# Mutating a nanobody against a Chlorobiaceae 4Fe-4S ferredoxin-type protein

The target was a 4Fe-4S ferredoxin-type domain-containing protein from Chlorobiaceae.

Target sequence: MPREEIPWFPVIKPELCNGCGDCKVLCKPGVFELGEPDPTGIHRPKLIVAHPMNCLVLCDRCVPICTSGAIVLPKKEDFEKYVEYLD

Starting nanobody, numbered sequentially rather than by an antibody scheme: EVQLVESGGGLVQPGGSLRLSCAASGFTFENNDMSWVRQAPGKGLEWVATIGRILYSPDYVDSVKGRFTISRDNAKKSLYLQMNSLRAEDTAVYYCAKESPSNPDDYSRGQGTLVTVSS

A model of the two together, with the target as the first chain:
Amino acid sequence: MPREEIPWFPVIKPELCNGCGDCKVLCKPGVFELGEPDPTGIHRPKLIVAHPMNCLVLCDRCVPICTSGAIVLPKKEDFEKYVEYLD
Amino acid sequence: EVQLVESGGGLVQPGGSLRLSCAASGFTFENNDMSWVRQAPGKGLEWVATIGRILYSPDYVDSVKGRFTISRDNAKKSLYLQMNSLRAEDTAVYYCAKESPSNPDDYSRGQGTLVTVSS
């Protein structure tokens, strides 16, 4: 099954993201990148999901590392049918 | 009390180099991400670079990539910015900033050090 047909990837709530970059450092597949400059100029850029299809299906390691709670993933139970293709 | 004191600014010709330093006190330096921001004359603030607290992975604004290097020394509670191949547009007051990984309101900035790039 093509990876592009599986809608498993994180979404960032930008109002909660502080730009710490922990998700980018953790995510070896390279899902996250720096976004646009902060409008006020004083803060580092927030993170964006630049490469959603690099996300490994059912991987959720980025959620607990994001201490501000900005990262949301779909429910794993909606994706259990894909487990057979991952093994 | 959080204190951030920048130094190392000065007048330099285009193509020259400067090394900025920031001495930090009043907080646990190693638990914070550290940044440089700058303000050119008559302009707003611009984020320049950040160095993370865990892996020390740097991030830079595109205009300085390949020319500037951010580094930190946790033992000396110090942040550095090595600036090479300086251009006139790099002229600004450079500020050292403390950025919390979990609270965006927990932000502190020093008084700045002036870098002037002029013939």
């Amino acid at each position: 099954m093509p990876r592009e047909e599986i809608p498993w990837f994180p979404v960032i709530k930008p109002e909660l993201c502080n730009g710490c970059g922990d998700c980018k450092v953790l995510c070896k597949p390279g899902v996250f990148e720096l976004g646009e400059p902060d409008p006020t100029g004083i803060h580092r850029p927030k993170l964006i999901v630049a490469h959603p299809m690099n996300c490994l299906v059912l991987c959720d390691r980025c959620v607990p590392i994001c201490t501000s709670g900005a990262i949301v993933l779909p429910k794993k139970e909606d994706f259990e049918k894909y487990v057979e293709y991952l093994d | 009390e959080v204190q951030l004191v920048e130094s190392g600014g000065g007048l330099v010709q285009p193509g020259g180099s400067l090394r900025l330093s920031c001495a930090a006190s009043g907080f646990t330096f190693e638990n914070n991400d550290m940044s440089w921001v700058r303000q050119a004359p008559g302009k707003g603030l611009e984020w320049v670079a950040t160095i993370g607290r865990i892996l020390y992975s740097p991030d830079y604004v595109d205009s300085v990539k390949g020319r500037f290097t951010i580094s930190r020394d946790n033992a000396k509670k110090s942040l550095y910015l090595q600036m090479n191949s300086l251009r006139a547009e790099d002229t600004a007051v450079y500020y050292c900033a403390k950025e919390s990984p979990s609270n965006p309101d927990d932000y502190s900035r020093g008084q700045g050090t002036l870098v002037t790039v002029s013939s």

All structures and binding outcomes described here were computed, not measured.

Trial 1. The mutation P104T replaced a proline in the binder's CDR3 loop that rested against the target's N18. The variant was predicted to be on par with the starting design, which remained the current lead. Threonine found no steady partner, and a salt bridge between binder R53 and target D22 disappeared. Neither lost contact seemed essential in this setting.

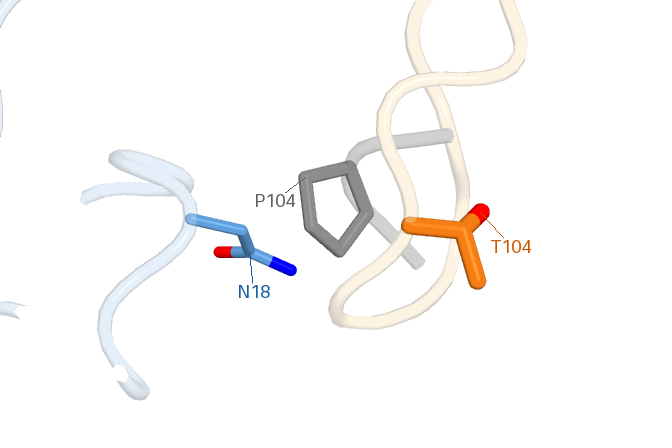
P104T beside target N18, with the old side chain in gray, the new one in orange and the target's residues in blue. Each close-up shows one of several predicted models, with close polar atoms joined by dashes; the text follows the consensus of the predictions, so the two can differ.

Trial 2. S102H enlarged a CDR3 serine that only grazed the target's N18, T67 and S68. Predicted affinity was neither gained nor lost, and the mutation was set aside. The histidine leaned on T67, while binder R53 traded its salt bridge with target D22 for a hydrogen bond to T67. Binder L55 also moved from target V25 to D22 and I65. These exchanges may have roughly cancelled out.

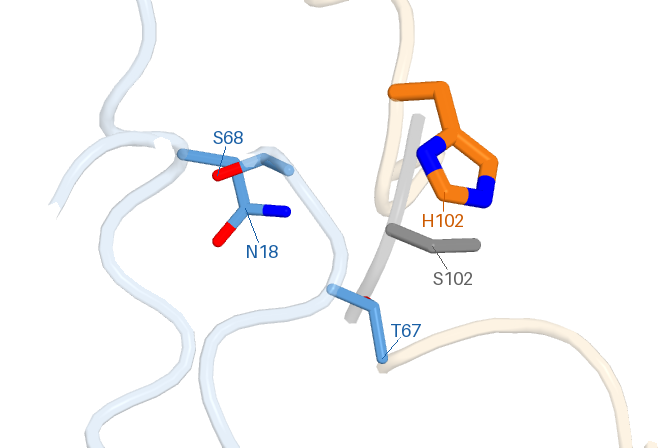
S102H with target residues N18, T67 and S68.

Trial 3. P101A removed the ring of a CDR3 proline whose backbone formed a hydrogen bond with the target's N18. Modelled binding remained comparable, so the current lead stood. Alanine made the same backbone bond, suggesting that this contact did not depend on proline's rigidity.

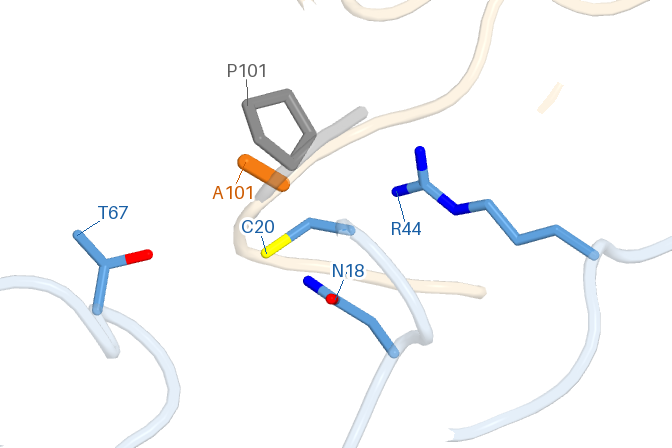
P101A with target residues N18, C20, R44 and T67.

Trial 4. P101S put a small polar residue in place of the same proline, next to target N18. Predicted affinity held steady, and serine was not adopted. The backbone bond survived, the hydroxyl added no contact, and binder R53 lost its salt bridge to target D22. A small side chain here apparently offered the target nothing extra.

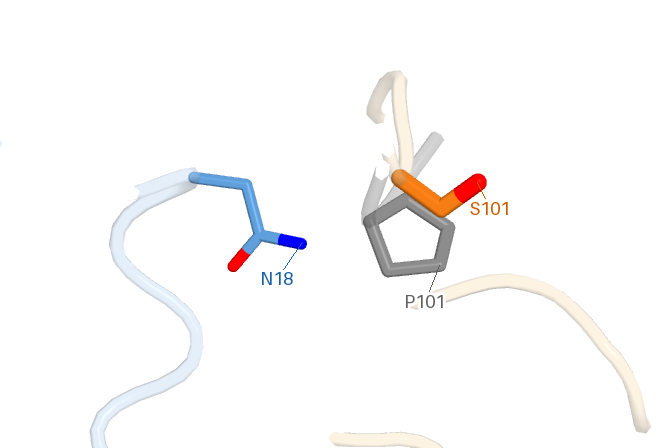
P101S near target N18, with the old binder laid onto the new pose.

Trial 5. P101H exchanged that proline, with its backbone bond to target N18, for a larger aromatic residue. The mutation improved the binder's predicted grip, and the variant became the current lead. Histidine kept the bond and also settled against the target's N18 and C20, although binder E99 lost its salt bridge to target R44. The gain probably came from covering surface that alanine and serine were too short to reach.

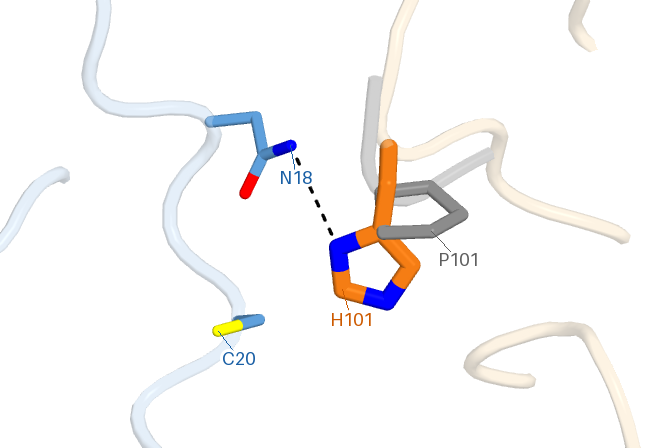
P101H with target N18 and C20, the old binder superimposed on the new pose.

Trial 6. G52S+D105H+Y107F changed one position in CDR2 and two in CDR3. G52 and D105 had no steady contact with the target, while Y107 lay against its I42 and H43. The combination brought a gain in predicted affinity, and all three mutations were carried forward. S52 touched target C20 and formed a hydrogen bond with D22, H105 had no steady partner, and F107 kept the I42 contact. Binder L55 lost touch with target V25. Serine's hydroxyl suits the carboxylate of D22 and is a plausible source of the gain, but no variant separated the three mutations.

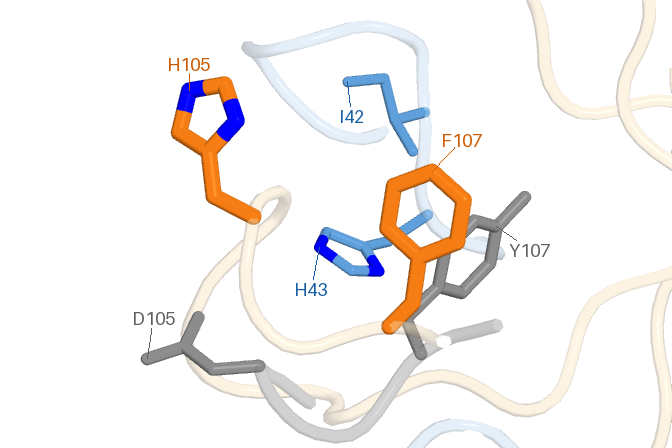
Y107F and D105H with target residues I42 and H43.

Trial 7. D59W replaced a CDR2 aspartate that formed a salt bridge with the target's K24 and sat against L34. The variant was predicted to be a far poorer binder than the current lead and was dropped. It could not be placed reliably on the target, so its contacts were unknown. Losing the charge pair and having to fit a bulky indole ring could both have contributed.

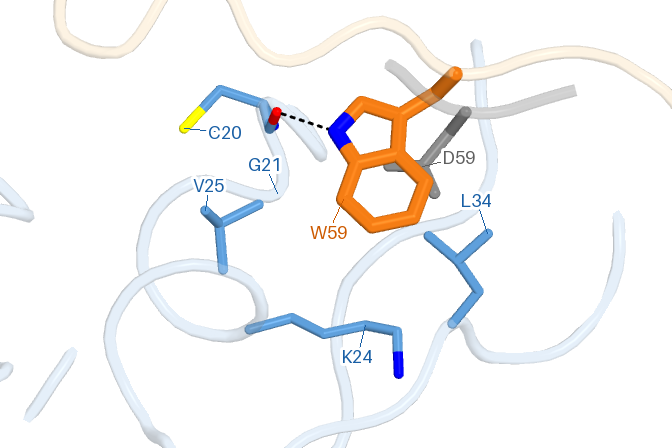
D59W with nearby target residues, including K24, V25 and L34.

Trial 8. P104T was tried again, now in a binder whose P104 just brushed the target's H43. Predicted affinity rose by a large margin, making this variant the current lead. The backbone of T104 formed a hydrogen bond with H43. Binder E99 regained its salt bridge to target R44, and H101 recovered its backbone bond to target N18 while no longer nestling against it. Binder W47 lost a contact with target I42. Removing proline may have let CDR3 settle into a better arrangement. Since the same mutation was neutral in trial 1, its benefit apparently depended on changes adopted in between.

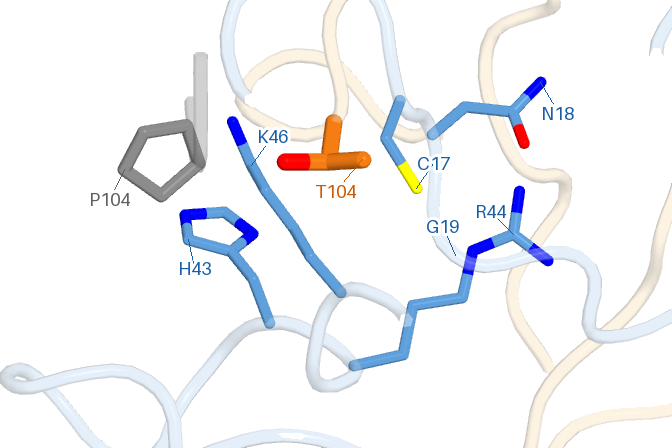
P104T with target residues including N18, H43 and R44, the old binder laid onto the new pose.

Trial 9. H105Y altered a CDR3 histidine that by now lay against the target's H43 and shared a hydrogen bond with it. Computed binding remained comparable, and histidine stayed. Tyrosine kept the contact with H43 but not the bond, while binder T104 picked up contacts with target R44 and K46, which may have made up the difference.

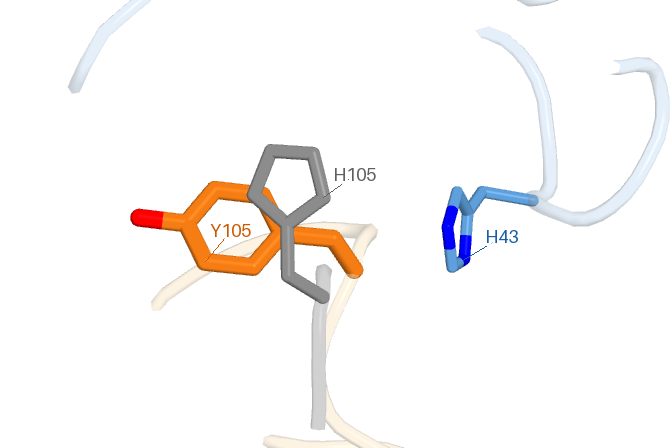
H105Y beside target H43.

Trial 10. L55F+D59S+H101R changed three of the binder's contact residues. In CDR2, L55 touched target D22, L26 and I65, and D59 paired with K24 and touched L34; in CDR3, H101 held its backbone bond to N18. Predicted affinity declined, and the set was discarded. F55 no longer met L26, and S59 kept L34 but lost the salt bridge. R101 preserved the backbone bond, and binder S57 gained a contact with target D22. The missing charge pair is a likely cause, consistent with trial 7, though the other mutations may have shared the blame.

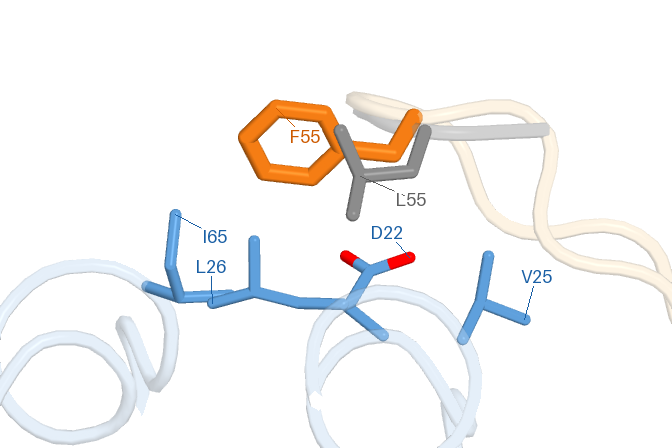
L55F with target residues D22, V25, L26 and I65.

Trial 11. S52R put a long, positive side chain in place of the CDR2 serine that touched target C20 and hydrogen-bonded to D22. It greatly loosened the predicted grip and was not kept. Arginine bonded to the backbone of C20 and lay along C20, G21 and V25. Binder R53 and I54 gained contacts with D22, but binder T50, R53 and L55 lost theirs with target R44, T67 and D22, respectively. Binder D33 also ended up near the like-charged D22. Making room for arginine seemed to cost more than its new contacts returned.

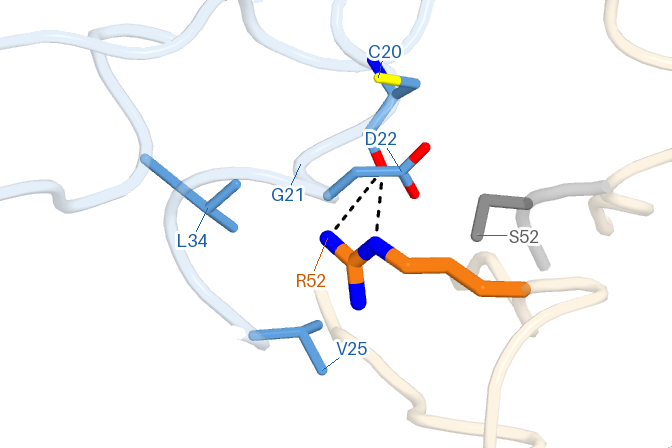
S52R with target residues C20, G21, D22, V25 and L34.

Trial 12. D33T removed the charge of a CDR1 aspartate that lay against the target's R44 in a salt bridge. The result was a large loss of predicted affinity, and the current lead stood. Threonine touched R44 and C20, but the binder shifted. Its S52 came away from target C20 and D22, and its R53 left T67 for D22, which binder I54 also met. The D33 charge pair probably helped hold the whole nanobody in position.

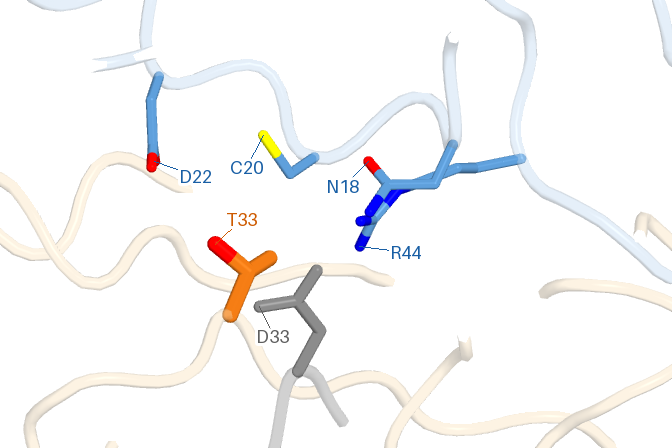
D33T with target residues N18, C20, D22 and R44.

Trial 13. L55P replaced the CDR2 leucine that fitted against D22, L26 and I65, all in helical parts of the target. The variant was expected to bind far more poorly than the current lead and was rejected. Proline reached only target V25, and the pose moved, breaking the contacts of binder S52 with C20 and D22 and of binder R53 with T67. Proline's short reach and restricted backbone may both have kept CDR2 from fitting this surface.

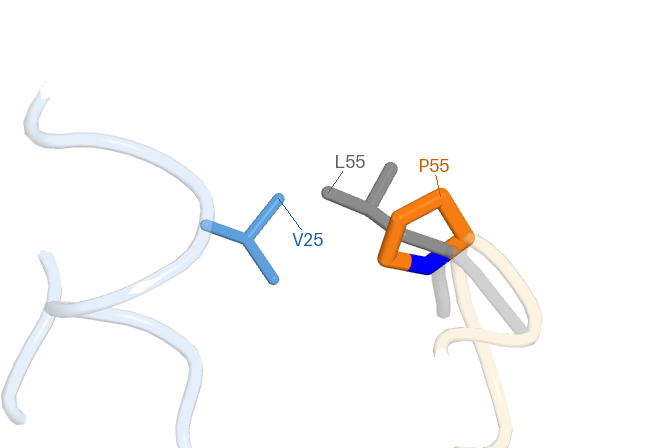
L55P near target V25, with the old binder overlaid on the new pose.

Trial 14. T104N swapped the CDR3 threonine, whose backbone bonded to target H43, for another polar residue. Predicted affinity was neither gained nor lost, so threonine remained. Asparagine made no steady contact with the target. This suggests that the gain in trial 8 owed more to removing proline than to that particular hydrogen bond.

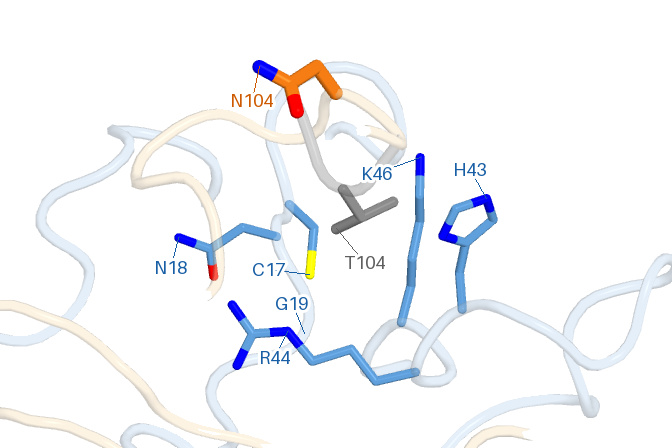
T104N with target residues including N18, H43, R44 and K46.

Trial 15. S52K+S57K+F107L introduced two lysines into CDR2 and removed a ring from CDR3. Both serines had hydrogen-bonded to target D22, with S52 also touching C20 and S57 touching V25, while F107 lay against I42 and H43. Modelled binding deteriorated sharply, and none of the mutations was kept. K52 formed a salt bridge with D22, bonded to the C20 backbone and touched V25, but came close to the target's positive R44. K57 kept only V25, and L107 only I42. Binder T50, R53 and L55 lost the same contacts as in trial 11, hinting at crowding around position 52, although the three effects could not be separated.

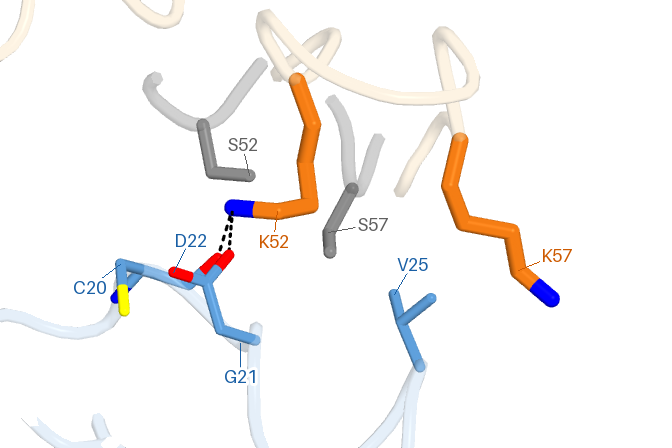
S52K and S57K with target residues C20, G21, D22 and V25.

Trial 16. D33W+D59Y+S100Q replaced the binder aspartates paired with target R44 and K24, along with a CDR3 serine that only skimmed N18 and R44. Predicted affinity fell steeply, leaving the current lead in place. No dependable pose emerged from which to read contacts. Trading both charge pairs for bulky rings is a plausible explanation, in line with the single mutations at 33 and 59, while the part played by S100Q was unclear.

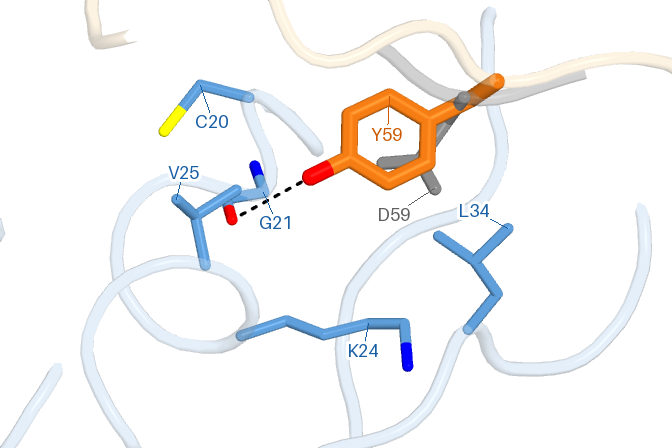
D59Y with target residues including K24, V25 and L34.

Trial 17. Y56N shrank a CDR2 tyrosine that made only glancing contact with the target's D22. It left the predicted grip unchanged and was not adopted. Asparagine met D22 just as lightly, so the aromatic ring probably contributed little to the interface.

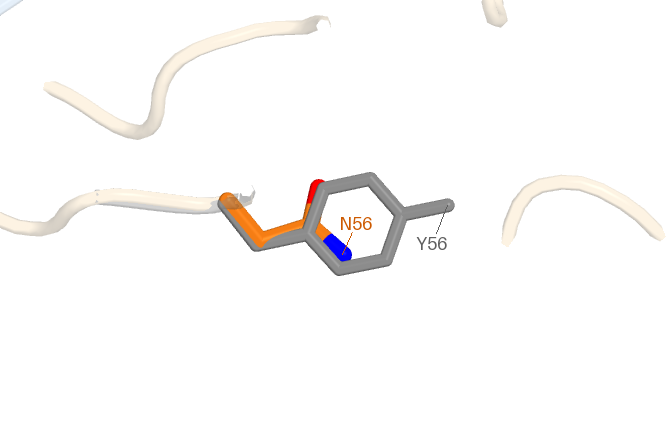
Y56N, with no target residue close enough to be drawn.

Trial 18. S52Y placed an aromatic ring where the CDR2 serine met target C20 and hydrogen-bonded to D22. The variant showed a large loss of computed affinity and was dropped. Its position on the target was too uncertain to assign contacts. Together with the arginine and lysine variants, it suggested that bulk at 52 was poorly tolerated even without a charge.

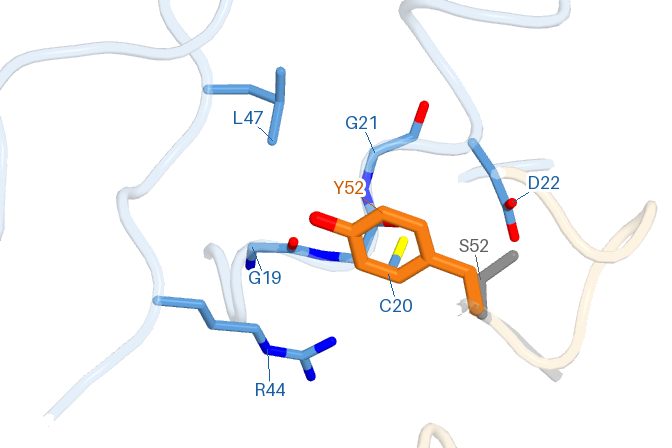
S52Y laid onto the earlier design's pose, with target residues including C20, D22 and R44.

The best design overall came from trial 8 and carried G52S+P101H+P104T+D105H+Y107F. It was predicted to bind far better than the starting nanobody, and its interface was modelled with confidence.

Final sequence: EVQLVESGGGLVQPGGSLRLSCAASGFTFENNDMSWVRQAPGKGLEWVATISRILYSPDYVDSVKGRFTISRDNAKKSLYLQMNSLRAEDTAVYYCAKESHSNTHDFSRGQGTLVTVSS

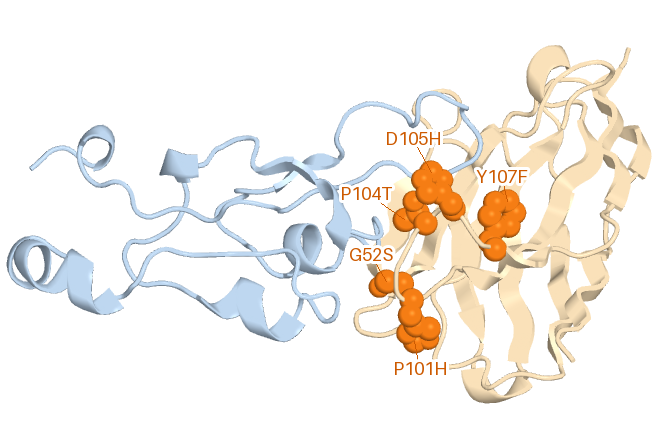
The whole final complex, with the target in pale blue, the binder in pale orange and the side chains that differ from the start as orange spheres.

Against this target, the predictions favor acidic side chains at binder positions 33 and 59, facing the target's R44 and K24. Every variant that gave up either aspartate fared worse. Binder E99 adds another negative partner for R44.

In CDR2, they favor a small hydrogen-bonding residue at 52, with serines there and at 57 meeting target D22, and a leucine at 55 to reach the hydrophobic L26 and I65. Binder R53 bonds to target T67 in the best design, and variants that moved it from there to a salt bridge with D22 did poorly.

In CDR3, they favor histidine at 101 beside target N18 and, with the other mutations in place, threonine or asparagine over proline at 104. Either histidine or tyrosine at 105 suits target H43. Binder F107 and the framework's L45 and W47 cover the target loop from G41 to P45, though those framework positions were never varied. Positions 56 and 102 each tolerated the one change tried.

The changes to avoid, on these predictions, are long or bulky side chains at 52, proline at 55, and loss of the negative charge at 33 or 59.